The target was a glyoxalase from Sediminitomix flava, or possibly one domain of it: MLDQRESIRPEIPRAVVRSNMTEAEQFQNKTLRPIAKMQHSLLIAVFQDYLEKKKHVVYHLSEKIFNEYLENTFAKDIAFRSHLKGLIIGHFTMEEYSFYISNNSEINKRITNLLKERLRSSREEFVK

The starting design was an 83-residue minibinder: DVVEIIEELANVNIGTRKALVEIAKSKLKNTKVSKKDLKKLKELVEKHIKRVKSSGENSPDSKKYLIQLEELARLVEKKEAEQ

This is the structural model for those sequences.
């Protein structure tokens, strides 16, 4: 049966699913990328609030140093990382969640990388 | 690059300075840094330590920042000795 959670997700034309991909790659293209796109504005707002509460002003950092800041934040701030992962995982169907817990380490890495990439490409949104 | 991170400290607010110093410490621990870059880092970190001490500011943020800088200075010296 089609799950209502799946019906609200955007299509990602370049995120094709092919039989020669690993199951994790297929999951990333079928599930993770659409959810990450759907959640984009919320992810931006959460990170803006994070910066405000930490009193971090990243606007004047070069792109290279901003990327270093993001890497460190995701690596060191477990509460923040878990919060953002929850925004993705909370949109899983029960079937998707079952796959996730069976492939936990690999899928967590992919989620984290997608979140970092999305924030990295949106650097202009963090003006202060 | 650790040197570039420390060069940015003058251009940012105190909260960001503390975050950047911790990033620099982590990178110094986890990557190889040339003798040339270690010497430059030592000079830059000492310069920032002197600026904080001469400012007279004693806020909790400034005290923590100074501690972080002193920790970084000790790490740079340790890395120099390992070469």
């Amino acid at each position: 049966m089609l799950d209502q959670r799946e019906s609200i997700r955007p299509e990602i034309p370049r995120a094709v699913v092919r039989s020669n991909m690993t199951e994790a790659e297929q999951f990333q293209n079928k599930t993770l990328r659409p959810i990450a796109k759907m959640q984009h504005s919320l992810l931006i707002a959460v990170f803006q609030d994070y910066l405000e509460k930490k009193k971090h002003v990243v606007y004047h950092l070069s792109e290279k140093i901003f990327n270093e800041y993001l890497e460190n934040t995701f690596a060191k701030d477990i509460a923040f990382r878990s919060h953002l992962k929850g925004l993705i995982i909370g949109h899983f169907t029960m079937e998707e969640y079952s796959f996730y817990i069976s492939n936990n380490s690999e899928i967590n890495k992919r989620i984290t990388n997608l979140l970092k990439e999305r924030l990295r490409s949106s650097r202009e949104e963090f003006v202060k | 690059d650790v040197v570039e991170i420390i060069e940015e400290l003058a251009n940012v607010n105190i909260g960001t300075r503390k975050a950047l110093v911790e990033i620099a410490k982590s990178k110094l621990k986890n990557t190889k840094v040339s003798k040339k870059d270690l010497k430059k880092l030592k000079e830059l970190v000492e310069k920032h330590i002197k600026r904080v001490k001469s400012s007279g500011e004693n806020s909790p943020d400034s005290k923590k920042y100074l501690i972080q800088l002193e920790e970084l200075a000790r790490l740079v010296e340790k890395k120099e000795a390992e070469q």

The target's site comprised Lys54, Lys64, Ile65, Glu68, Tyr69, Asn72 and Lys76 in helices, and Lys55, His56, Val57, His60 and Leu61 in loops. The binder met it with its first two helices and the loop between them. All structures and binding effects described here were computed, not measured. Each step introduced mutations into the running best, the most favorable binder so far, and was judged against it.

The first step was R17Q+I23T, in the binder's second helix. Arg17 had no stable contact with the target, while Ile23 lay against the target's Tyr69 and Asn72. Predicted binding improved, and this variant became the running best. Gln17 remained uninvolved, and Thr23 rested against Glu68 and Asn72. Binder Ile5, Glu8 and Ala19 gained contacts with target Glu68, Leu61 and Tyr69, respectively, while binder Glu4 lost its packing against Lys64. The smaller threonine may have let the helices settle differently, but neither mutation was tested alone.

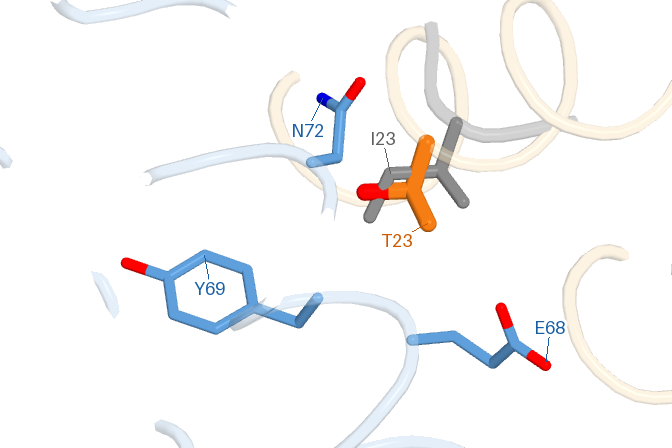
I23T beside target Glu68, Tyr69 and Asn72, with the old side chain in gray, the new one in orange and target residues in blue. Dashes in these pictures mark polar contacts in a single prediction; the text follows the consensus of the predictions, so the two can differ.

L72F replaced a leucine in the binder's fourth helix that had no lasting contact with the target. The modelled interface bound better, and the mutation was kept. Phe72 made no steady contact either, so the contacts did not explain the gain.

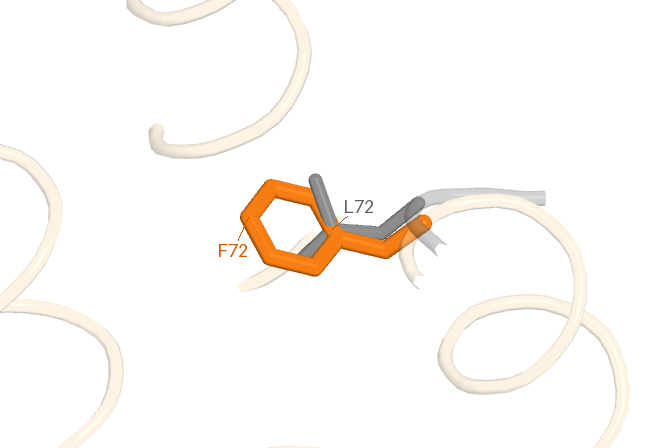
L72F, with no target residue near enough to be drawn.

E22D shortened a second-helix glutamate that only grazed the target's Asn72. This variant was predicted to bind more tightly than the running best and replaced it. Asp22 formed a hydrogen bond with Asn72 and a salt bridge with target Lys76, and binder Thr23 now also hydrogen-bonded to Asn72. The shorter, less flexible side chain probably held its carboxylate in a better position for these partners.

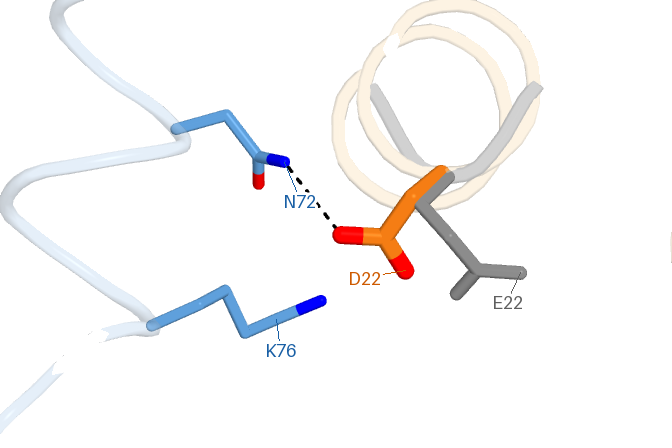
E22D with target Asn72 and Lys76.

L20V altered a second-helix leucine that rested against the target's Leu61. It appeared to leave predicted affinity far lower and was discarded. The binder could no longer be placed reliably on the target. Valine is shorter and branches near the backbone, so it may have failed to fill the leucine's space.

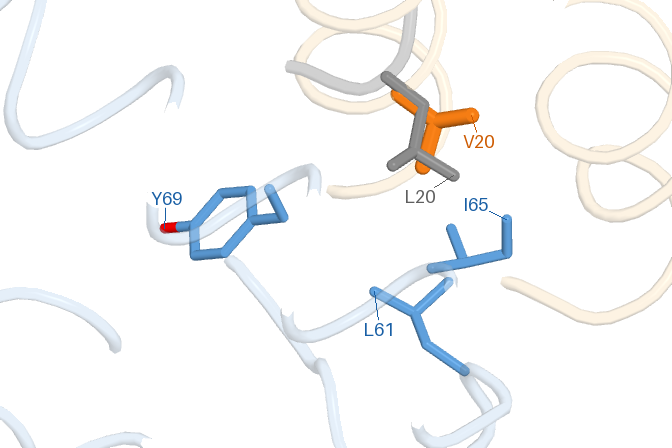
L20V with target Leu61, Ile65 and Tyr69.

A19S added a hydroxyl to the second-helix alanine nestled against the target's His56 and Tyr69. Computed binding was greatly weakened relative to the running best, and the alanine stayed. Ser19 touched the same residues, so lost contacts were not the explanation. A polar group may have been costly to bury against these rings without a hydrogen-bond partner.

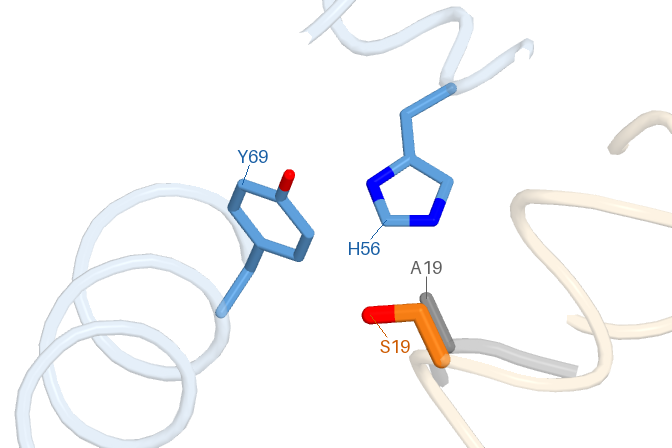
A19S with target His56 and Tyr69.

G15A+T23V changed two second-helix residues. Gly15 only brushed the target's Lys54, Lys55 and His56, while Thr23 touched Glu68 and hydrogen-bonded to Asn72. Predicted binding was essentially unaffected, and the pair was not kept. Ala15 leaned on Lys55, and Val23 retained the threonine's packing without its hydrogen bond. Binder Asn13 lost contact with target Val57. Either the hydrogen bond mattered little or the alanine offset its loss.

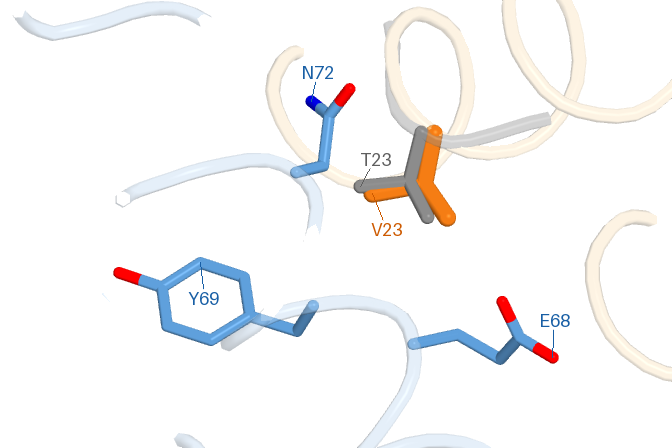
T23V with target Glu68, Tyr69 and Asn72.

G15D+T23S revisited the same glycine near target Lys55 and threonine beside Glu68 and Asn72. Binding was predicted to deteriorate, and the variant was dropped. Asp15 lay against Lys55 without forming a salt bridge, and Asn13 again lost Val57. Ser23 preserved the hydrogen bond to Asn72 but no longer reached Glu68. Together with the valine variant, this suggested that a branched shape mattered at position 23, although the aspartate could equally have been responsible.

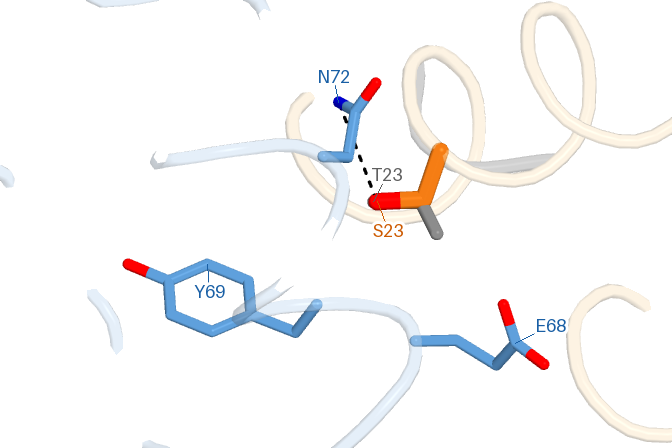
T23S with target Glu68, Tyr69 and Asn72.

D1R+E8W+T23Y introduced three large side chains. The binder's terminal Asp1 had skimmed target Lys64 and Glu68, first-helix Glu8 had lain against Leu61 and Ile65, and Thr23 had met Glu68 and Asn72. The interface was predicted to bind far worse, and all three were rejected. No dependable bound arrangement emerged. Crowding by either aromatic ring was plausible, but no single mutation could be blamed.

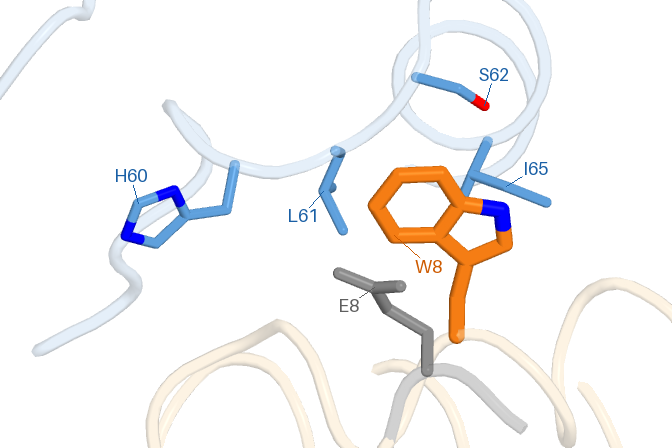
E8W with target His60, Leu61, Ser62 and Ile65.

N13D changed the binder's loop asparagine, which hydrogen-bonded to the backbone of target Lys55 and touched Val57. This variant was expected to bind far less tightly than the running best and was set aside. Asp13 still touched Val57, but the hydrogen bond was gone. Asparagine's amide can donate a hydrogen bond to a backbone carbonyl, whereas a charged carboxylate cannot, which probably accounted for the loss.

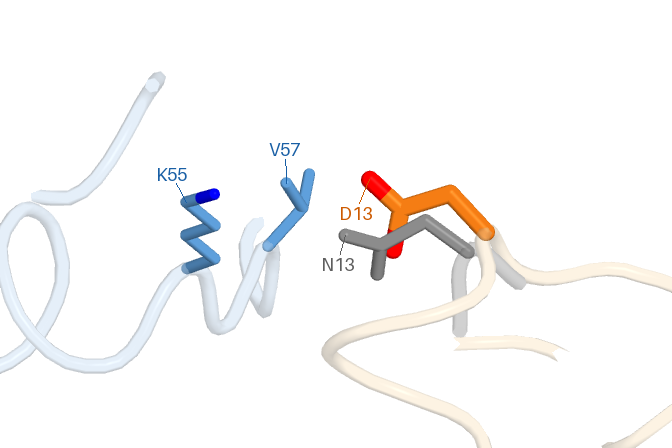
N13D with target Lys55 and Val57.

K27E reversed the charge of a second-helix lysine that lay against the target's Glu68 and formed a salt bridge with it. Predicted affinity stayed about where it was, so the running best stood. Glu27 still touched Glu68 despite their like charges, and binder Thr23 gained contact with Tyr69. The salt bridge apparently contributed little, as is common for pairs exposed to water.

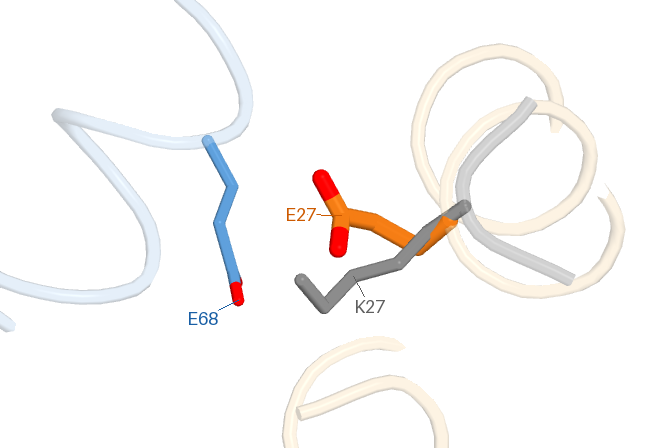
K27E with target Glu68.

G15P replaced the glycine that lightly touched target Lys54, Lys55 and His56. Computed binding was roughly unchanged, and the mutation was not adopted. Pro15 rested against Lys55, while binder Glu8 lost contact with Leu61. Proline is often tolerated near the beginning of a helix, which may explain why it cost little here.

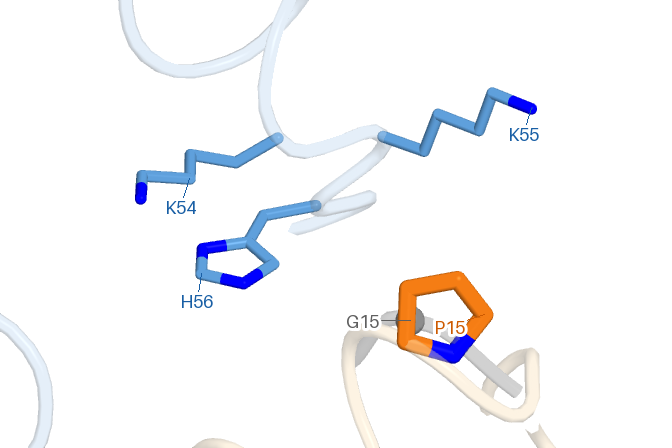
G15P with target Lys54, Lys55 and His56.

L20M returned to the leucine that contacted target Leu61. Predicted binding suffered severely, and the leucine was retained. As with valine, the binder had no trustworthy placement. Since both a shorter and a longer, more flexible hydrophobic residue fared badly, the position seemed to need leucine's particular shape, whether for the interface or for the binder's own fold.

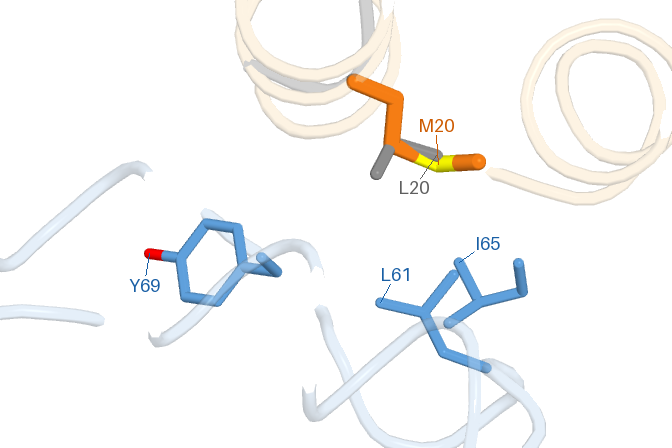
L20M with target Leu61, Ile65 and Tyr69.

A19D put a charge in place of the alanine against target His56 and Tyr69. Modelled binding deteriorated sharply, and the mutation was discarded. The position of the binder became uncertain. This agreed with the serine result: the spot probably had little tolerance for added bulk or polarity.

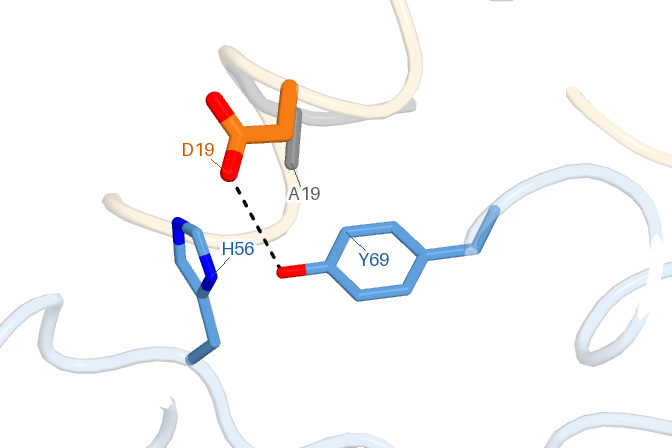
A19D with target His56 and Tyr69.

N13Y+S26P changed the loop asparagine bonded to the backbone of target Lys55, along with second-helix Ser26, which hydrogen-bonded to Asn72 and Lys76. The interface was expected to bind much worse, and the pair was rejected. No convincing complex was obtained. Both original hydrogen-bonding side chains were gone, and a proline this far into a helix could distort it, so either mutation might have sufficed.

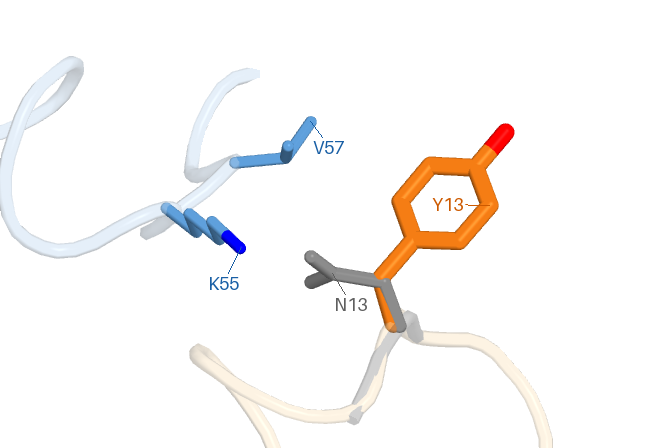
N13Y with target Lys55 and Val57.

D1S removed the charge from the terminal aspartate, which made only glancing contact with target Lys64 and Glu68. The variant was predicted to bind about as tightly as the running best and was not carried forward. Ser1 just brushed Lys64, consistent with a peripheral role for this end of the chain.

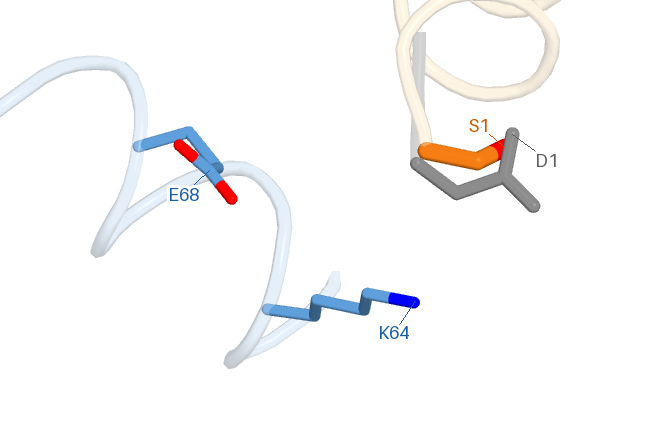
D1S with target Lys64 and Glu68.

G15A+K27Y+E82A replaced the glycine near target Lys55, the lysine paired with Glu68, and a fourth-helix glutamate with no persistent target contact. The combination left predicted affinity higher and became the running best. Ala15 rested against Lys55, Tyr27 lay against Glu68 without a salt bridge, and Ala82 stayed clear of the target. Binder Asn13 lost its contact with Val57. Alanine's preference for helices or tyrosine's broad surface may have helped, but the contributions were not separated.

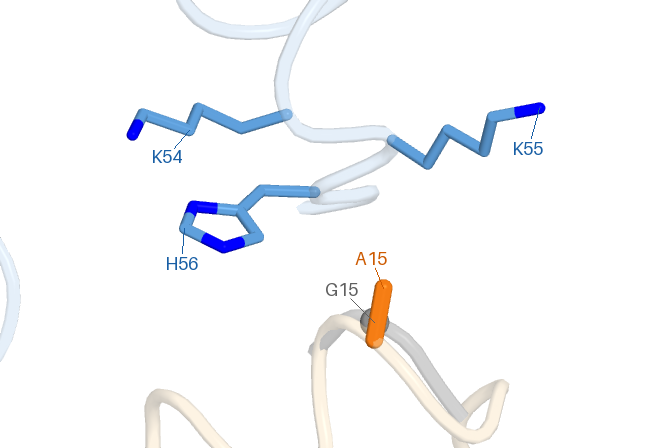
G15A with target Lys54, Lys55 and His56.

This variant was the best overall, with a confidently modelled interface and far better predicted binding than the starting design. It carried G15A+R17Q+E22D+I23T+K27Y+L72F+E82A: DVVEIIEELANVNIATQKALVDTAKSYLKNTKVSKKDLKKLKELVEKHIKRVKSSGENSPDSKKYLIQLEEFARLVEKKEAAQ

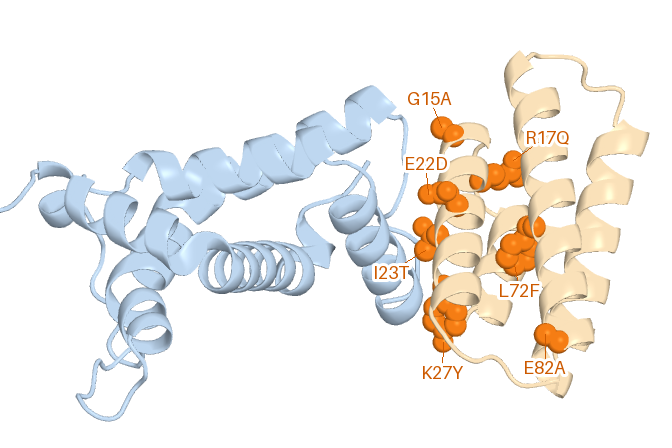
The final complex, with the target in pale blue, the binder in pale orange and side chains that differ from the start as orange spheres.

For this target, the predictions favored a closely fitted nonpolar center: a small alanine at binder position 19 against the target's His56 and Tyr69, and leucine at 20 against Leu61. Alongside it, binder Glu4, Ile5 and Glu8 covered Ile65. The target's loop backbone was held by hydrogen bonds from binder Asn13 to Lys55 and from Thr16 to Val57, with an amide preferred at 13. At the other end, short polar side chains suited the target's Asn72 and Lys76: aspartate at 22, threonine at 23 and serine at 26, although only the aspartate was tested alone.

Binder positions 1, 15 and 27 were more permissive, and a salt bridge to target Glu68 appeared dispensable. The predictions argued against polar residues at 19, reshaping Leu20 and losing the hydrogen-bond donor at 13. Less certainly, because these came in combinations, they also disfavored large aromatic residues at 8, 13 or 23, proline at 26, and aspartate at 15 paired with serine at 23.